Biochemist: The target is a bacterial nucleoid-associated protein, with this sequence: MFNKLKQIKDLRNQAKTMQAQLAEIVVVGKGNGGKIMVTLDGNQVVQGVKVEEGQSTSEIENGFKNAMQDATKQLQREMAMKMKDLGGLEAFKEMLG

The starting design is a 63-residue minibinder: MKKIKELLKNVKEILRVAEKLADYEVKGADDGEELEKIIKEFLEIKERIKEVAEEAKEEIENQ

Structure prediction before any mutation:
């Protein structure tokens, strides 16, 4: 049916738009005093990991866990800040259609 | 930040469902029942996200 195909197209476009908007939200979490940095976006995708030289495998493993926790907290704070802005909630809802 | 966590969880879910919708169209599926089920799931999560976003704003404003 024509209306079903239009609905599918509209929903796919809404998802693409939401994904693109969320990808613009970027945070950097830190571990091991900044020797490990994790870049996380609003889609909760790890965009990058930076590791300074001279760390043992165990130090890197633990530091990555901490950097991810830090990045997750920063993402939560960034989302909270955007919701606190009066226009931020409306922009987010508009993104969803 | 309890509601913000819930918001992020639902965003992850709707993106997963969007992938199911894209996969369905590429395969040219014959099963309209499954397509309607996927569309319904997407729309339900979308409404939940809107609701949680309002709750998150209220949570933040009460700080």
């Amino acid at each position: 049916m024509f209306n079903k195909l239009k609905q599918i197209k509209d929903l796919r476009n809404q998802a693409k738009t939401m994904q693109a908007q969320l990808a613009e939200i970027v945070v950097v979490g830190k571990g091991n005093g900044g020797k490990i940095m994790v870049t996380l976006d609003g889609n909760q995708v790890v965009q990058g990991v930076k590791v300074e030289e001279g760390q043992s495998t165990s130090e890197i493993e633990n530091g990555f866990k901490n950097a991810m926790q830090d990045a997750t907290k920063q993402l939560q704070r960034e989302m909270a800040m955007k919701m606190k802005d009066l226009g931020g909630l409306e922009a987010f809802k508009e993104m969803l259609g | 930040m309890k509601k913000i966590k819930e918001l992020l969880k639902n965003v992850k879910e709707i993106l997963r469902v969007a992938e199911k919708l894209a996969d369905y169209e590429v395969k040219g599926a014959d099963d309209g029942e499954e397509l309607e089920k996927i569309i319904k799931e997407f729309l339900e999560i979308k409404e939940r996200i809107k609701e949680v976003a309002e709750e998150a704003k209220e949570e933040i404003e009460n700080q």

Where do they meet?

Structural biologist: The binder's two helices lie against a largely helical site. It includes the target's Ile8, Leu11, Ala15 and Met18 and, farther along the chain, Met79, Ala80, Met83, Phe92 and Leu96. The target's Lys4, Arg12 and Lys93 form salt bridges with binder glutamates. Nothing here is measured: the structures and all effects on binding are a model's predictions.

Biochemist: Each round starts from the best design so far and is compared with it. The first makes Leu7Gln and Ile14Met in the binder. What do the original residues touch?

Structural biologist: Leu7 rests on the target's Phe92, and Ile14 on its Met18. The variant is less likely to bind, by the model, and is dropped. It has no reliable pose. A polar glutamine may suit Phe92 poorly, but either substitution could be responsible.

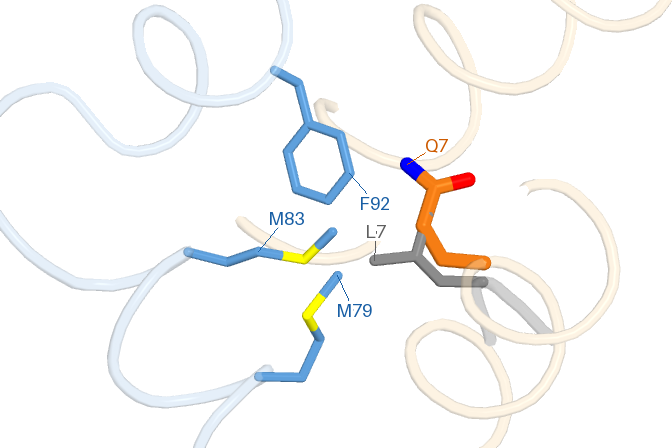
Leu7Gln beside the target's Met79, Met83 and Phe92, with the old side chain gray, the new one orange and target residues blue. In every panel, a dashed line is a polar contact in that particular model; the description keeps to bonds found in a majority of the models.

Biochemist: What about Phe42Ala?

Structural biologist: The binder's Phe42 covers the target's Leu11 and Ala15. Predicted binding is weaker, so phenylalanine stays. The model cannot place this variant with confidence, probably because a methyl group cannot fill the hydrophobic space the ring occupied.

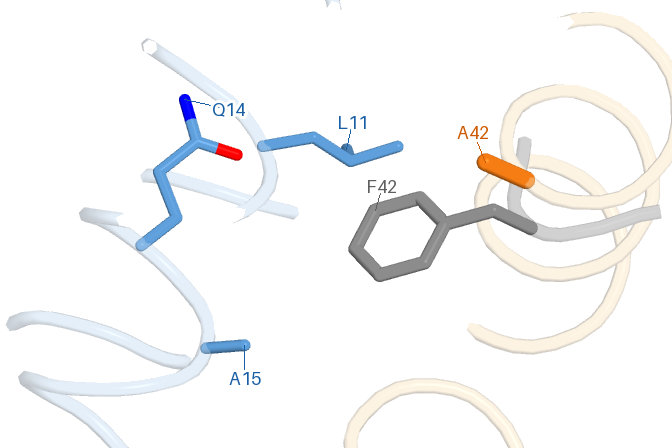
Phe42Ala with the target's Leu11, Gln14 and Ala15.

Biochemist: And Met1Asp with Leu8Lys?

Structural biologist: The binder's Met1 touches the target's Gln76, Arg77 and Ala80. Its Leu8 nestles against the target's Leu75, Gln76 and Met79, with a backbone hydrogen bond to Gln44. This pair is less likely to bind, by the model, and is discarded. Again no dependable pose emerges. Burying charges where nonpolar side chains sat is a plausible cost, though I cannot divide it between them.

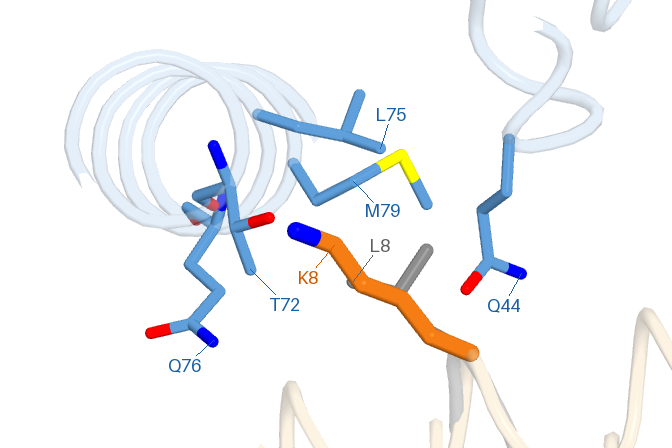
Leu8Lys, overlaid on the earlier design's pose, with the target's Gln44, Thr72, Leu75, Gln76 and Met79.

Biochemist: How does Lys50Phe fare?

Structural biologist: The binder's Lys50 lies on the target's Leu96 and hydrogen-bonds to the backbone of Gly97. Predicted binding is stronger, making this the best design so far. Phe50 gives up the hydrogen bond but contacts the target's Lys93 as well as Leu96, while the binder's Glu54 reaches the target's Leu89. The ring probably covers the leucine and the hydrocarbon part of Lys93 better.

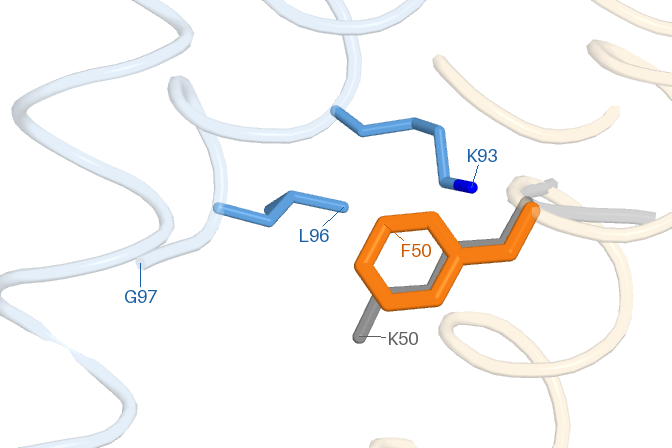
Lys50Phe with the target's Lys93, Leu96 and Gly97.

Biochemist: Next come Tyr24Ile and Ile60Val.

Structural biologist: The binder's Tyr24 has no consistent partner, and its Ile60 sits on the target's Ala80 and Lys84. Predicted binding becomes much stronger, and both are kept. Ile24 only grazes the target's Ile8, while Val60 adds the target's Met83. The binder's Val11, Ile39 and Leu43 also gain the target's Leu22, Ile8 and Leu11, respectively. The helices may settle more snugly, but neither substitution can be credited alone.

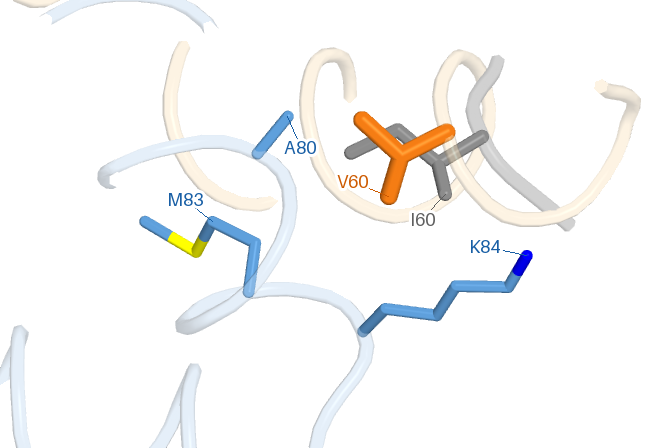
Ile60Val with the target's Ala80, Met83 and Lys84.

Biochemist: What happens with Ala22Arg and Phe42Ser?

Structural biologist: The binder's Ala22 touches the target's Arg12, and Phe42 still covers the target's Leu11 and Ala15. The variant is far less likely to bind, by the model, and is set aside. Arg22 puts a positive charge beside Arg12, and Ser42 keeps Leu11 but loses Ala15. The binder's first helix also loses contacts with the target's Met18 and Leu96. Repulsion and lost packing could both contribute.

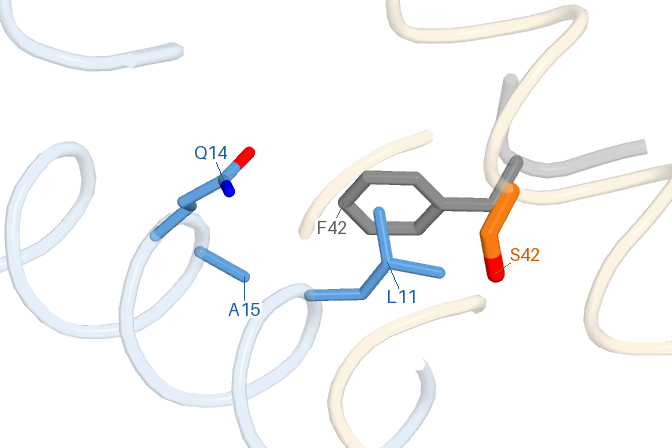
Phe42Ser with the target's Leu11, Gln14 and Ala15.

Biochemist: Phe50Lys and Val60Ile restore two starting residues. What follows?

Structural biologist: The binder's Phe50 contacts the target's Lys93 and Leu96, and Val60 its Ala80, Met83 and Lys84. Predicted binding weakens, so Phe50 and Val60 remain. Lys50 retains only Leu96, whereas Ile60 has the same partners as valine. That fits the earlier benefit of the ring, without isolating the effect of position 60.

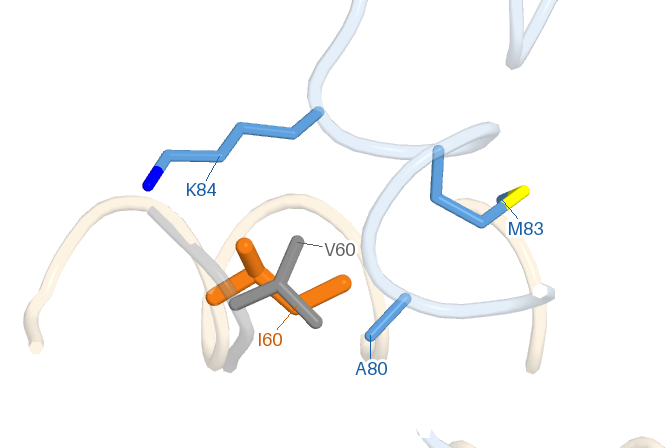
Val60Ile with the target's Ala80, Met83 and Lys84.

Biochemist: And Ile49Leu?

Structural biologist: The binder's Ile49 lies against the target's Phe92 and Leu96. Leucine makes predicted binding much weaker and is not kept. It touches the same residues, but the binder's Val11 loses the target's Met18 and Leu22, and its Ile14 loses Leu96. Leucine branches farther from the backbone than isoleucine, so its shape may disturb how the neighboring helix sits.

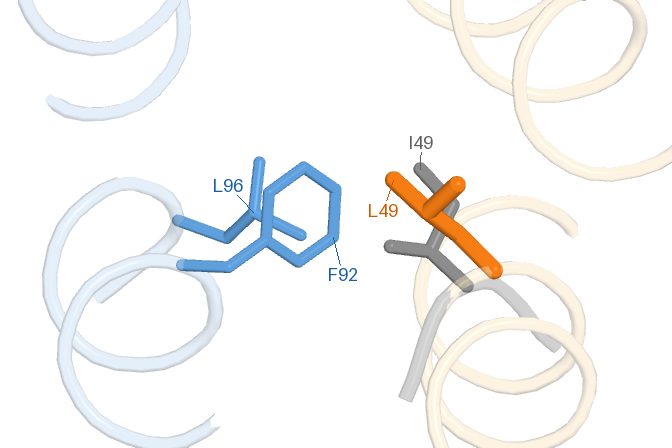
Ile49Leu with the target's Phe92 and Leu96.

Biochemist: What does Leu35Val do?

Structural biologist: The binder's Leu35 contacts the target's Lys4 and Ile8. With valine the design is more likely to bind, by the model, and becomes the best design so far. Val35 only brushes those residues, while the binder's Lys12 picks up the target's Gln44. The contacts do not readily explain the gain.

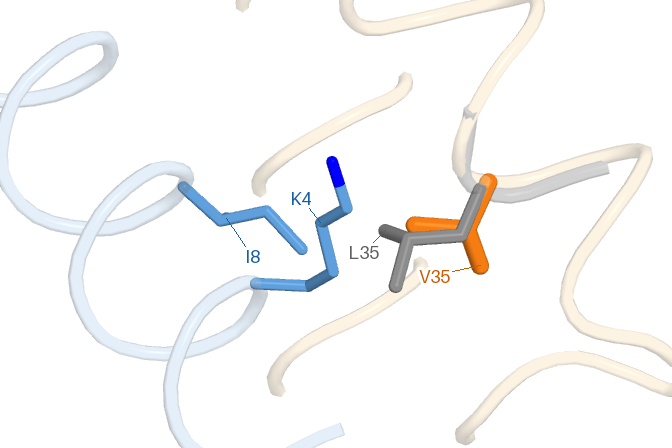
Leu35Val with the target's Lys4 and Ile8.

Biochemist: Now Leu7Phe together with Phe50Tyr.

Structural biologist: The binder's Leu7 rests on the target's Phe92, and Phe50 on its Lys93 and Leu96. Predicted binding is weaker, and neither is adopted. Tyr50 keeps its partners and adds a hydrogen bond to the Lys93 backbone. Phe7 shifts to the target's Met79 and Met83, and the binder's Ile49 and Ala53 also lose Phe92. Crowding by the ring at position 7 is plausible, though tyrosine may share the blame.

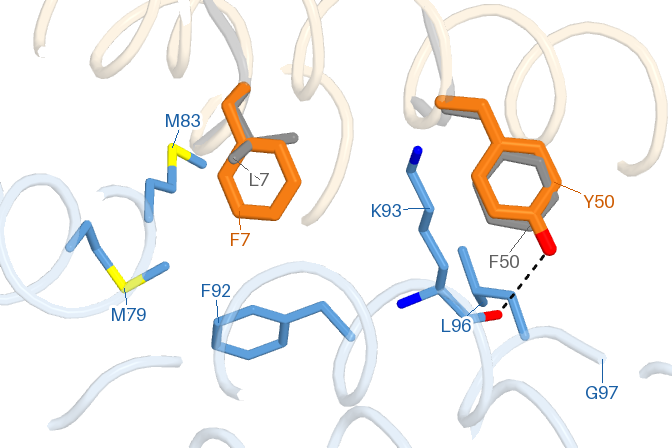
Leu7Phe and Phe50Tyr with the target's Met79, Met83, Phe92, Lys93, Leu96 and Gly97.

Biochemist: How about Ala22Gly and Ile24Phe?

Structural biologist: The binder's Ala22 touches the target's Arg12, and Ile24 now sits against the target's Ile8. Predicted binding is about the same, so the best design so far stands. Gly22 and Phe24 only skim those partners. Neither contact seems essential, unless opposing effects cancel.

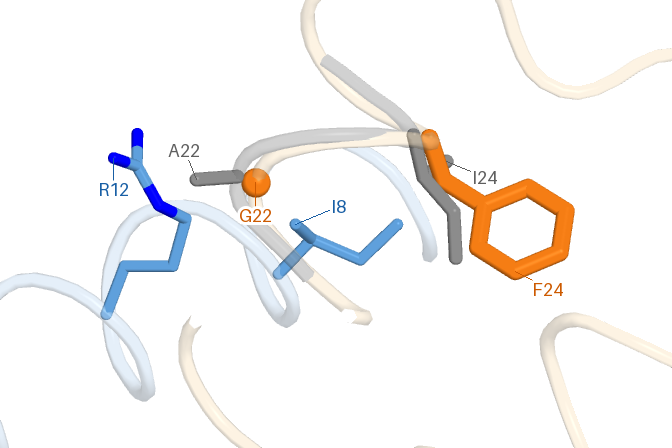
Ala22Gly and Ile24Phe with the target's Ile8 and Arg12.

Biochemist: And Ala22Trp with Phe50Asp?

Structural biologist: Again the binder's Ala22 starts on the target's Arg12, and Phe50 on its Lys93 and Leu96. By the model, this variant is far less likely to bind, and it is dropped. The binder adopts a different pose, with Trp22 against the target's Leu5, Lys9 and Arg12, and Asp50 just reaching its Met83. Added bulk at one position and a charge replacing the ring at the other could each upset the original fit.

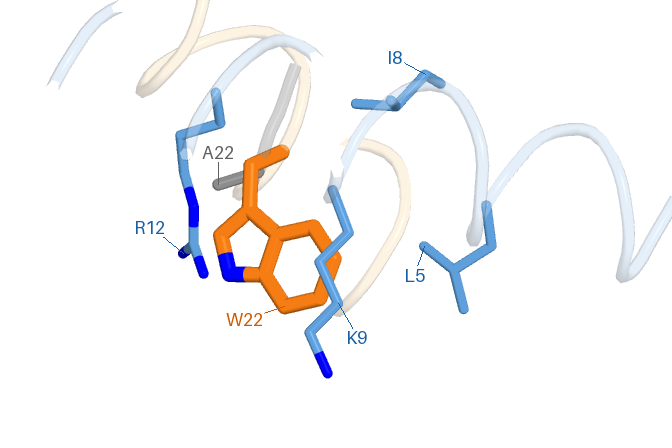
Ala22Trp, with the old binder overlaid on the new pose, beside the target's Leu5, Ile8, Lys9 and Arg12.

Biochemist: What about Leu7Tyr on its own?

Structural biologist: It replaces the binder leucine resting on the target's Phe92. Predicted binding is much weaker, so leucine stays. Tyr7 touches the target's Met79 and Phe92, but the binder's Ile49 loses Phe92 and its Ile14 loses the target's Leu96. Those losses also appear in the Phe7 variant, suggesting that a ring here pushes neighboring packing apart.

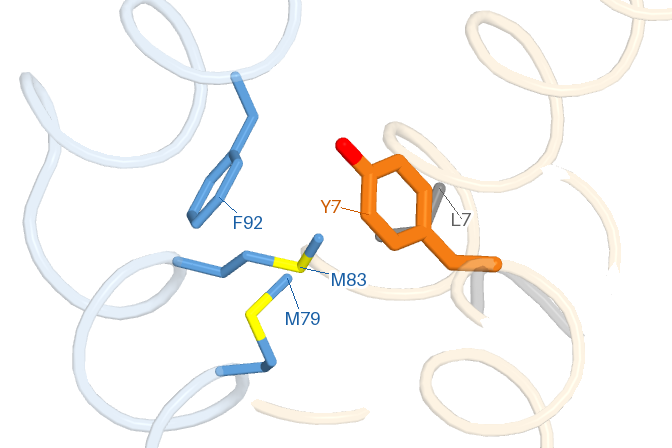
Leu7Tyr with the target's Met79, Met83 and Phe92.

Biochemist: Then Leu15Asp?

Structural biologist: The binder's Leu15 contacts the target's Met18, Gln19 and Asn43. Predicted binding hardly moves, and the substitution is not carried forward. Asp15 keeps only Gln19, now with a hydrogen bond. In these partly polar surroundings, that bond may offset the lost packing.

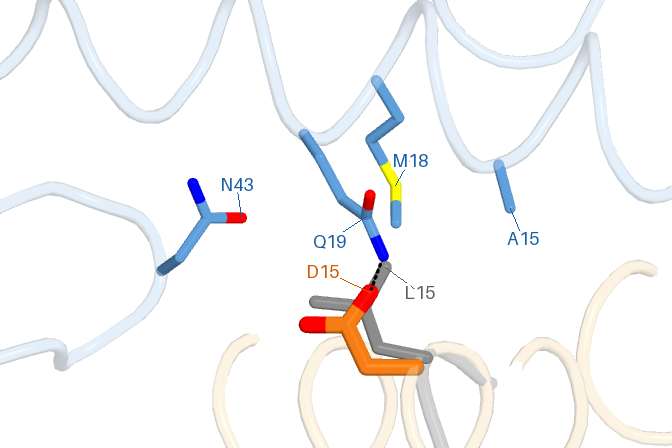
Leu15Asp with the target's Ala15, Met18, Gln19 and Asn43.

Biochemist: What comes of Val11Met and Ile14Leu?

Structural biologist: The binder's Val11 touches the target's Met18 and Leu22, and Ile14 its Met18 and Leu96. The pair is more likely to bind, by the model, and both join the best design so far. Leu14 keeps the same partners, while Met11 also reaches the target's Phe92. A long, flexible side chain may link these hydrophobic residues better, although the gain belongs to the pair.

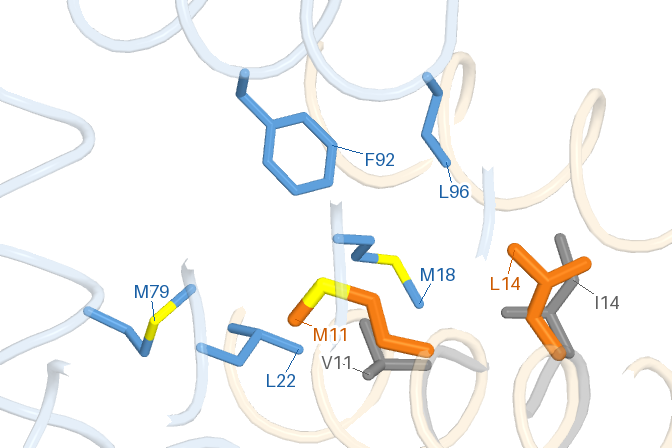
Val11Met and Ile14Leu with the target's Met18, Leu22, Met79, Phe92 and Leu96.

Biochemist: And Gly32Glu?

Structural biologist: The binder's Gly32 makes no lasting contact with the target. Predicted binding is essentially unchanged, and glycine stays. Glu32 finds no steady partner either, which probably explains why its charge matters little.

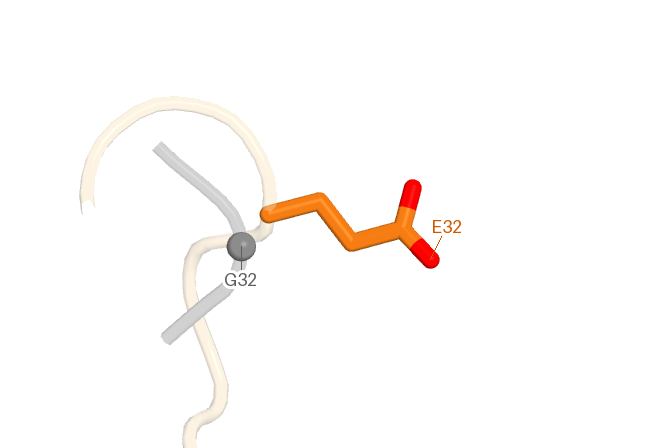
Gly32Glu, with no target residue near enough to be drawn.

Biochemist: How does Ala18Gly compare?

Structural biologist: The binder's Ala18 lightly touches the target's Arg12 and Ala15. The variant is about as likely to bind, by the model, and is not adopted. Gly18 brushes the same residues, so the methyl group seems to contribute little.

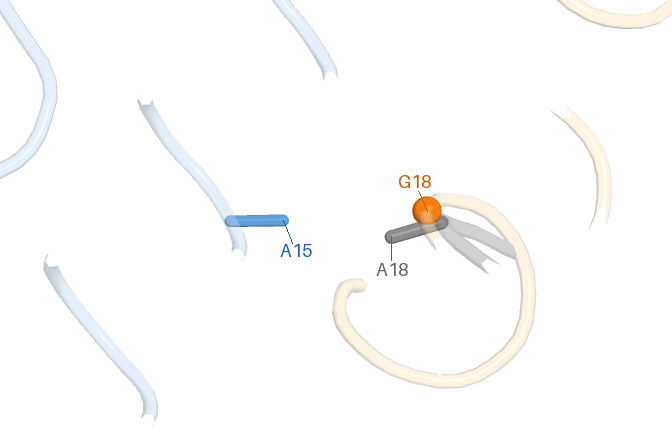
Ala18Gly with the target's Ala15.

Biochemist: What about Ala22Gly with Glu61Leu?

Structural biologist: The binder's Ala22 sits on the target's Arg12, while Glu61 has no regular partner. There is no clear change in predicted binding, so neither is kept. Gly22 grazes Arg12, and Leu61 grazes the target's Lys84. Both seem to lie at the margin of the interface.

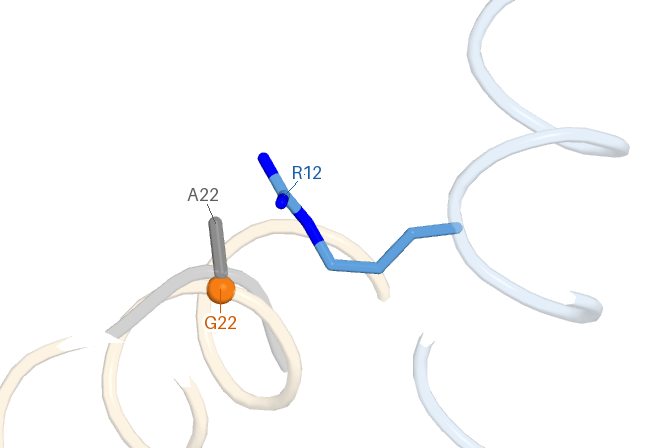
Ala22Gly with the target's Arg12.

Biochemist: Which design is best overall?

Structural biologist: The one carrying Val11Met, Ile14Leu, Tyr24Ile, Leu35Val, Lys50Phe and Ile60Val. Its predicted binding is much stronger than the starting design's, and the model is confident of its interface. Its sequence is: MKKIKELLKNMKELLRVAEKLADIEVKGADDGEEVEKIIKEFLEIKERIFEVAEEAKEEVENQ

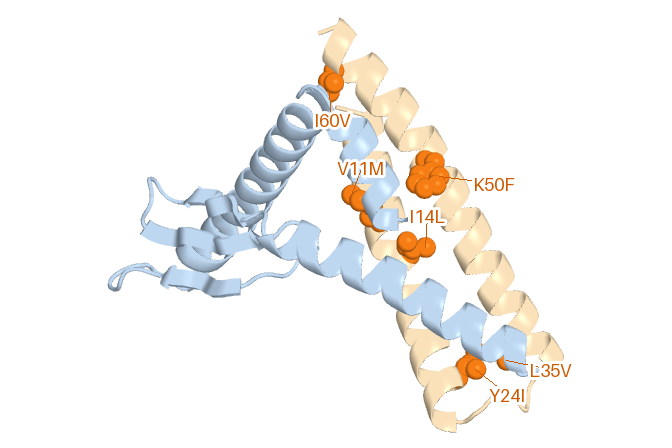
The whole final complex, with the target pale blue, the binder pale orange and side chains that differ from the start as orange spheres.

Biochemist: So what does this target want from a binder?

Structural biologist: The predictions favor closely fitted hydrophobic side chains. Around the target's Phe92 and Leu96, that means binder Leu7, Ile49 and Phe50, with the Met11 and Leu14 pair linking across to the target's Met18. They also favor a large nonpolar side chain, Phe42, over the target's Leu11 and Ala15, the smaller Val35 near its Ile8, and Ile24 and Val60 taken together.

Binder Met1 and Leu8 appear best left nonpolar, on the evidence of a joint substitution. The binder's Glu25, Glu36 and Glu54 pair with the target's Arg12, Lys4 and Lys93, though no round tests them. Binder positions 15, 18, 32 and 61 tolerate the substitutions tried.

The predictions disfavor a ring at binder position 7, a small residue at 42, and even leucine at 49. Less certainly, because those substitutions came in pairs, they argue against glutamine at 7, aspartate at 50, and bulk or positive charge at 22, beside the target's Arg12.